# Nanobody design against an isopeptide-forming domain-containing fimbrial protein

The target was an isopeptide-forming domain-containing fimbrial protein from Pseudomonadota.

Target sequence: MPDLTIAKSGPTSATVGQAYDYTITVTNSGTAATTATATVSDSVPAGLTINSAAGCTISGQDVSCDIAAGLAAGATASFTINVTPEASVSGTTVSNTASVSGGGDPDCTSGCDSTPVDTVINAPDLTIAKSGPTSAT

Starting nanobody (VHH), numbered sequentially along the chain: EVQLLESGGGLVQPGGSLRLSCAASGRKFHFRLMAWFRQAPGKERELVSEITYSGSTDYADSVKGRFTISRDNSKNTLYLQMNSLKPEDTAVYYCNAERGINYEPIDYWGQGTLVTVSS

Here is the predicted structure of the unmutated complex.
Amino acid sequence: MPDLTIAKSGPTSATVGQAYDYTITVTNSGTAATTATATVSDSVPAGLTINSAAGCTISGQDVSCDIAAGLAAGATASFTINVTPEASVSGTTVSNTASVSGGGDPDCTSGCDSTPVDTVINAPDLTIAKSGPTSAT
Amino acid sequence: EVQLLESGGGLVQPGGSLRLSCAASGRKFHFRLMAWFRQAPGKERELVSEITYSGSTDYADSVKGRFTISRDNSKNTLYLQMNSLKPEDTAVYYCNAERGINYEPIDYWGQGTLVTVSS
């Protein structure tokens, strides 16, 4: 049986206007290769601009990444989503979860979730802004 | 489908304690936010406390210092330790969990457990 697990990582804090990465890793922890496409879905929270998600399809805030059938037992597939927090989420904690479905894992027919990644979004560094006239760069 | 099952309610005297539990059914789901709400007869449902996956908590002013929310992420279980209970805490307590895999999170609600505080 294939047995898909999905992990998501990202920073515990970030700053408005400064990009950061979410990394999604799907592992086949089962005893057999996947028998169908496994689809990773990630609905990125409002207020995070998606800069890139290589190998995935972006539609609005939704990222979808396909893993072809035949992911061997013990093998992994990984994806990176680069985002920039906007001012609208300053002072909040954004929570982002990814899910994987399919692959022939019957437990993931309606999706298997990563643990959520909680990131505290801090206001822009005003020290840098205040020193702008003196540093010029 | 996710189902939330509350337990631990009952009748208790003022000053007493109760511990509520909420077990989530289903495999391989994780909740970004879990919360306790309560509804007294004739009143609107109100937030009692909430806790994020990473453990950040928030409490209604009326329960601060008396109630402690916690969660066990490995069991998808939410707890509420209620100490120094007052008659005003009498309500049906509801478990709420948010699955944040969509832009608008999906909310799940339990059926509720009754807490009665009376002498």

All structures and effects on binding described here came from computation rather than measurement.

1. R99P, in the binder's CDR3, was predicted to impair binding. Neither the starting design nor this mutant could be placed reliably on the target, so contacts offered no explanation. Proline removed a positive charge and restricted the backbone, either of which might have mattered. The starting design remained the parent sequence.

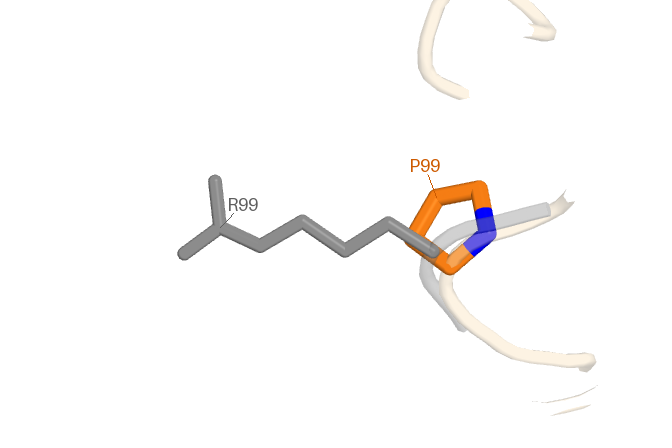
R99P with the old binder laid onto the new pose, the old side chain in gray and the new in orange; target residues, blue elsewhere, are too distant to be drawn. Here and below, any dashes link polar atoms that lie close in one sampled model; the text counts only contacts that most of the models share.

2. The pair F29Y in CDR1 and Y53V in CDR2 was predicted to be damaging. One mutation added a hydroxyl to an aromatic ring, and the other replaced a ring with a short, branched side chain. The binding mode stayed uncertain, neither mutation could be singled out, and both were dropped.

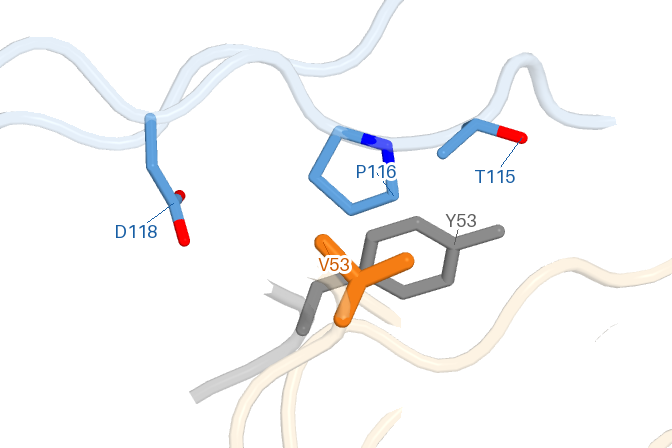
Y53V with target residues T115, P116 and D118.

3. Combining F29S, Y53H and the CDR3 mutation I101S was predicted to impair binding. All three made the binder's loops more polar, but with no dependable model of the complex, the loss could not be traced to any contact. The parent sequence was kept.

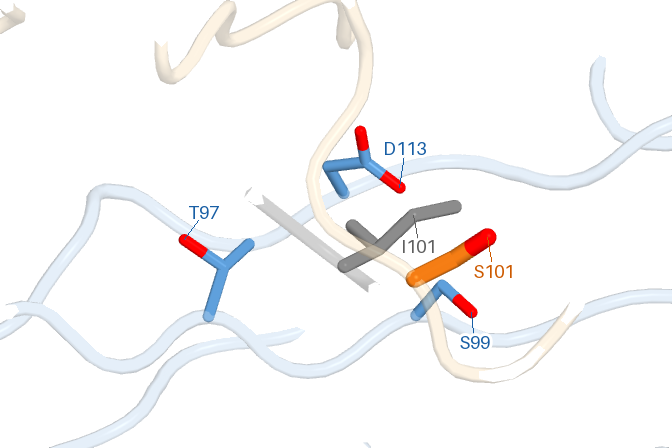
Binder mutation I101S with target residues T97, S99 and D113.

4. R32F, in CDR1, was predicted to be damaging and was discarded. It exchanged a flexible cation for a rigid hydrophobic ring. The nanobody's position on the target was unresolved before and after, which left the cause open.

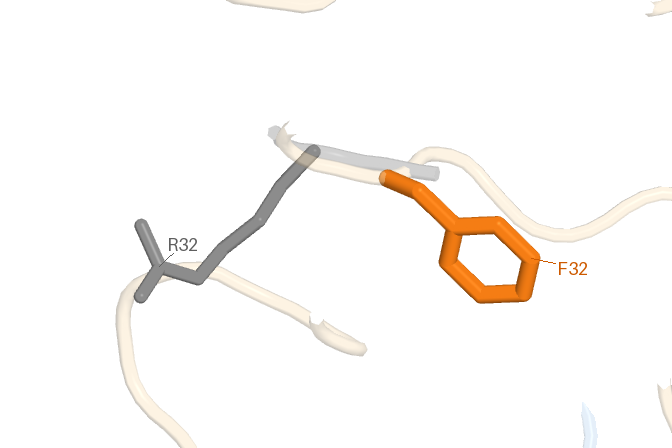
R32F with the old binder laid onto the new pose and no target residue near enough to draw.

5. On its own, Y53L was predicted to impair binding. Leucine kept a hydrophobic side chain in CDR2 but gave up the flat ring and hydroxyl. This hinted at a preference for tyrosine, although there were no trustworthy contacts to support it. Y53 stayed in the parent sequence.

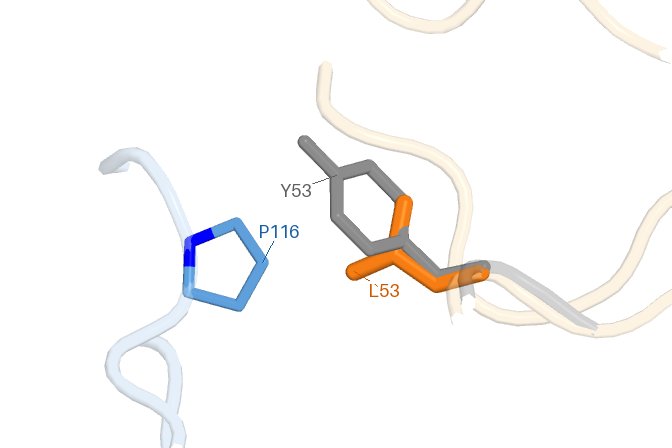
Y53L near target P116, with the old binder laid onto the new pose.

6. The triple mutant F29L, R32Y and Y53T was predicted to be damaging. It removed rings at binder positions 29 and 53 and put one in place of the charge at 32. Again no reliable binding mode emerged to explain the result, and none of these mutations was retained.

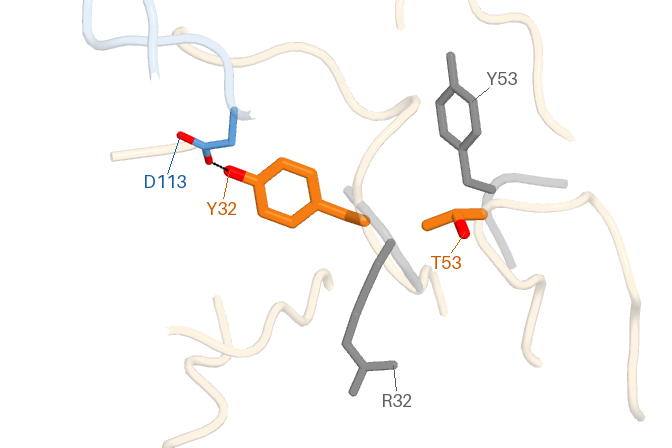
Y53T and R32Y near target D113, with the old binder laid onto the new pose.

7. G100I, in CDR3, was predicted to improve binding. The nanobody now took up a credible position on the target, with I100 making only light contact with target T97, S99 and D113. So little contact seemed unlikely to account for the gain. Replacing flexible glycine with a β-branched residue may instead have steadied CDR3 in a useful shape. This mutant became the parent sequence.

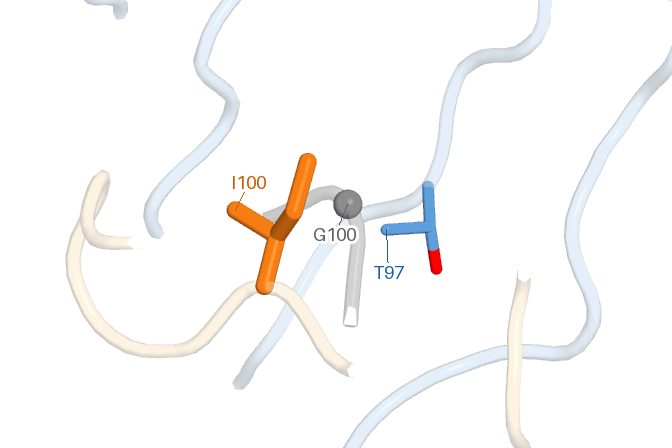
G100I with target T97.

8. Together, R27I and F31Y in CDR1 and I100N in CDR3 were predicted to impair binding severely. In the parent sequence, binder R27 had rested against target D107 and formed a salt bridge with it, F31 had grazed target P116, and I100 had made its light contacts. The mutant could no longer be placed with confidence. Loss of the charge pair with an acidic target loop was a plausible cause, as was loss of the newly gained isoleucine, but the effects could not be separated. All three mutations were rejected.

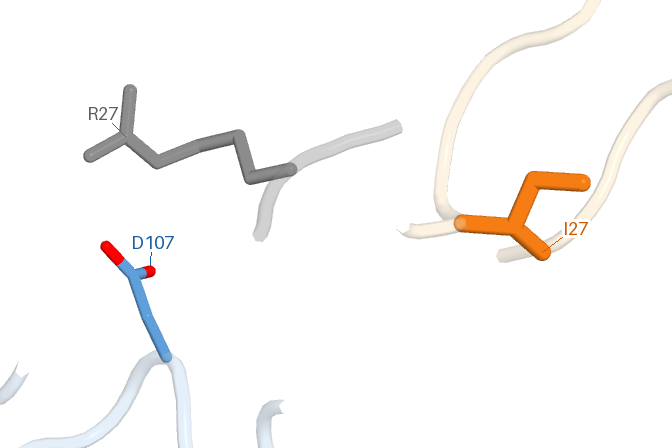
R27I and target D107, with the mutant laid onto the earlier design's pose.

9. F29S alone was predicted to be tolerated, leaving binding about the same. Phenylalanine and serine both just brushed target D113, suggesting that the ring added little to the interface. Nearby, binder H30 gained a hydrogen bond to D113, while binder K28 lost its backbone-to-backbone hydrogen bond with that residue, and these changes may have offset each other. The parent sequence did not change.

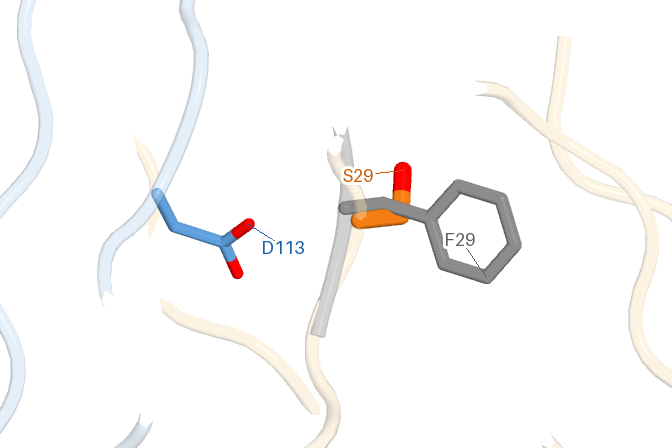
F29S with target D113.

10. F29S combined with H30Y in CDR1 and Y103F in CDR3 was predicted to be advantageous. Binder S29 stayed at the margin of target D113. Y30 kept the hydrogen bond that the H30 backbone had made to D113, still lay against target S114 and T115, and extended its packing to D113 itself. Binder Y103 had covered target strand residues S41, D42, S43, D62 and V63, with a hydrogen bond to the V63 backbone. F103 gave up that bond but kept the packing and also reached target S64.

Elsewhere, binder R32 gained a hydrogen bond to the backbone of target S95 and contact with target T97, and binder T52 formed a hydrogen bond to target D118. Since F29S alone had been neutral, broader aromatic packing at position 30, 103 or both was a reasonable explanation, though neither mutation was tested separately. All three entered the parent sequence.

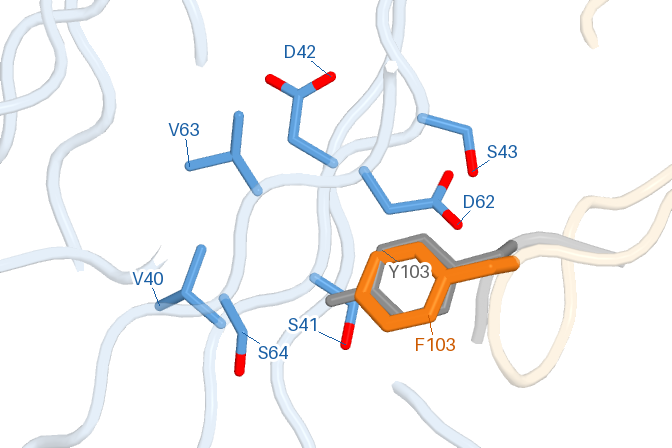
Y103F with target residues V40 to S43 and D62 to V63 and S64.

11. Introducing S29N with Y53F was predicted to impair binding. Binder N29 made a hydrogen bond to the backbone of target G111, where serine had only skimmed target D113. F53 lay against target T115 and P116 just as tyrosine had. However, binder R32 lost its contacts with target S95 and T97, and binder T52 lost its hydrogen bond to target D118. The new bond apparently did not make up for changes elsewhere, though which mutation was responsible remained unclear. Neither was carried forward.

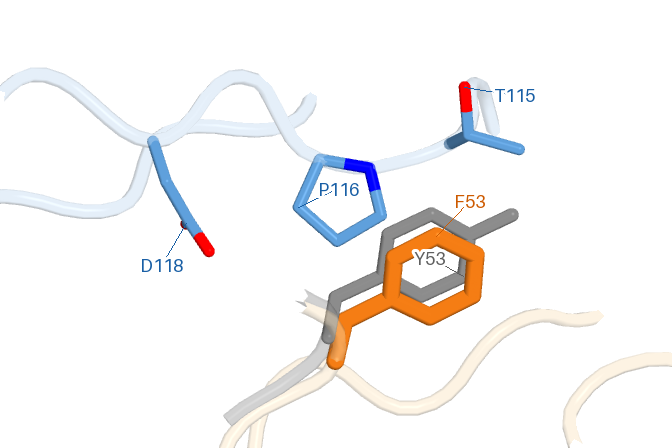
Y53F with target residues T115, P116 and D118.

12. T52I, in CDR2, was predicted to improve binding. Threonine had formed a hydrogen bond to target D118, whereas isoleucine nestled against both D118 and T93 on the target's strands. An exposed hydrogen bond competes with water and can be worth little, so covering more surface, including the methyl-bearing T93, may have been the better use of this position. I52 joined the parent sequence.

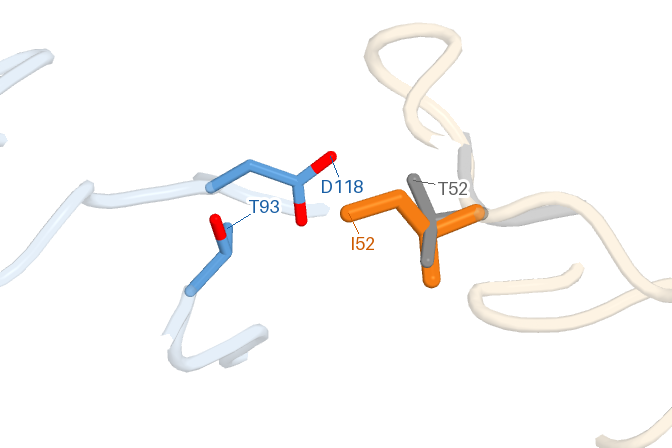
T52I with target T93 and D118.

13. R32G in CDR1, paired with I101P in CDR3, was predicted to be advantageous. In the current parent sequence, binder R32 lay against target P116, and glycine kept only slight contact with P116 and target S95. Binder I101 had grazed target S110, while proline lightly touched target S41, S99, S110 and G111. The clearest gain was next door, where binder N102 formed a hydrogen bond from its backbone to target S41 and another to target S101. Binder F103 lost its packing against target S43. Proline may have set CDR3 in a shape that presented N102, or removing the bulky arginine may have let the loops settle differently. The effects were not separated, and both mutations were kept.

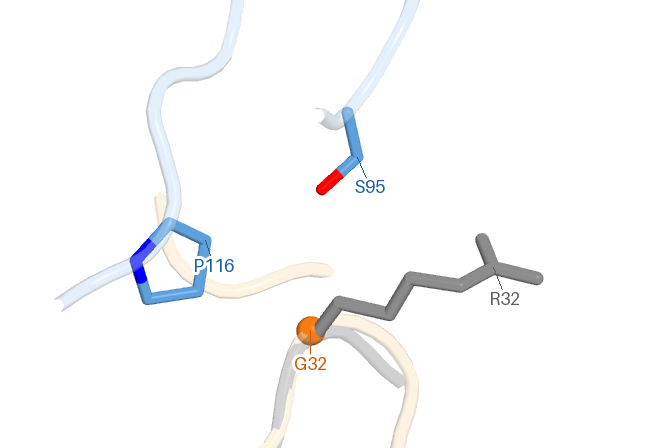
R32G with target S95 and P116.

14. Shortening the CDR2 side chain with I52V was predicted to be damaging. Valine still lay against target D118 but no longer packed against target T93. Threonine, which is about the size of valine, had also done worse than isoleucine, so reaching T93 appeared to be what mattered. The parent sequence kept I52.

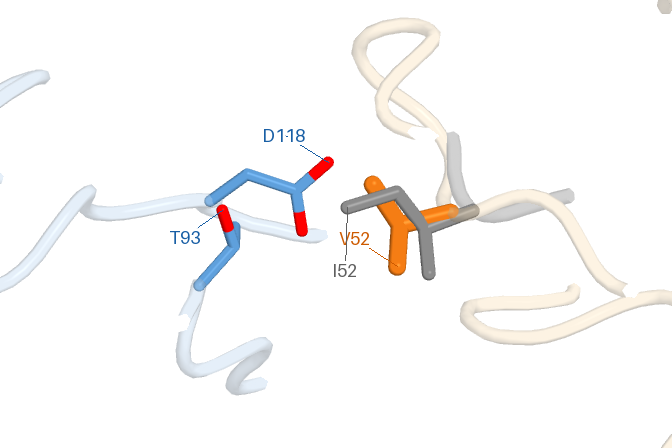
I52V with target T93 and D118.

15. R99H, in CDR3, was predicted to impair binding greatly. Binder R99 had formed a salt bridge with target D113 and a hydrogen bond to the backbone of target G111, and without it the complex could not be modelled reliably. Histidine is shorter and mostly uncharged at neutral pH, so it probably could not reproduce these interactions. Proline, which had also been unfavorable here, likewise lacks arginine's reach and charge. R99 was retained.

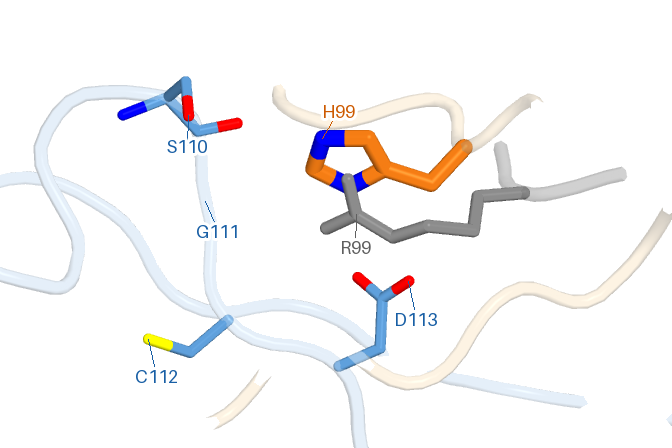
R99H with target residues S110, G111, C112 and D113.

The best design overall was mutant 13, which carried F29S, H30Y, R32G, T52I, G100I, I101P and Y103F. It was predicted to bind far better than the starting design, and its interface was modelled with confidence.

Final sequence: EVQLLESGGGLVQPGGSLRLSCAASGRKSYFGLMAWFRQAPGKERELVSEIIYSGSTDYADSVKGRFTISRDNSKNTLYLQMNSLKPEDTAVYYCNAERIPNFEPIDYWGQGTLVTVSS

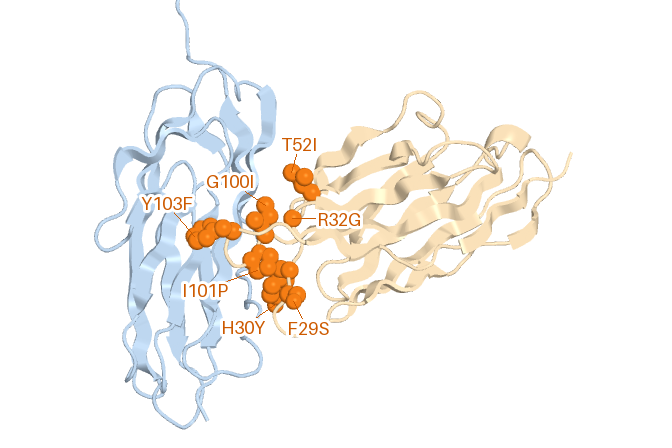
The whole final complex, with the target in pale blue, the binder in pale orange and side chains that differ from the start as orange spheres.

Overall, the predictions favored long, positively charged binder side chains facing the target's acidic loops. Binder R99 paired with target D113, and R27 with target D107. Binder K28, which was never mutated, formed salt bridges with target D3 and D105, hydrogen-bonded to the backbones of target L4 and D113, and lay against target C112.

Around these charges, the predictions favored aromatic and hydrophobic side chains that covered the target's surface. Binder Y30 lay along target D113 to T115, Y53 against T115 and P116, and F103 across strand residues S41, D42 and D62 to S64. Position 52 favored isoleucine, long enough to span target T93 and D118. Polar binder residues added hydrogen bonds, S54 to target D118 and N102 to target S41 and S101. Isoleucine at binder position 100, and glycine at 32 together with proline at 101, were also favored, perhaps for loop shape more than direct contact, while position 29 did not need a ring.

The predictions argued most clearly against replacing binder R99 or shortening I52. Every mutant that replaced Y53 or put an aromatic residue at position 32 also fared worse, although most of these lacked a reliable binding mode or carried other mutations. Changing R27, F31 and I100 together was strongly disfavored.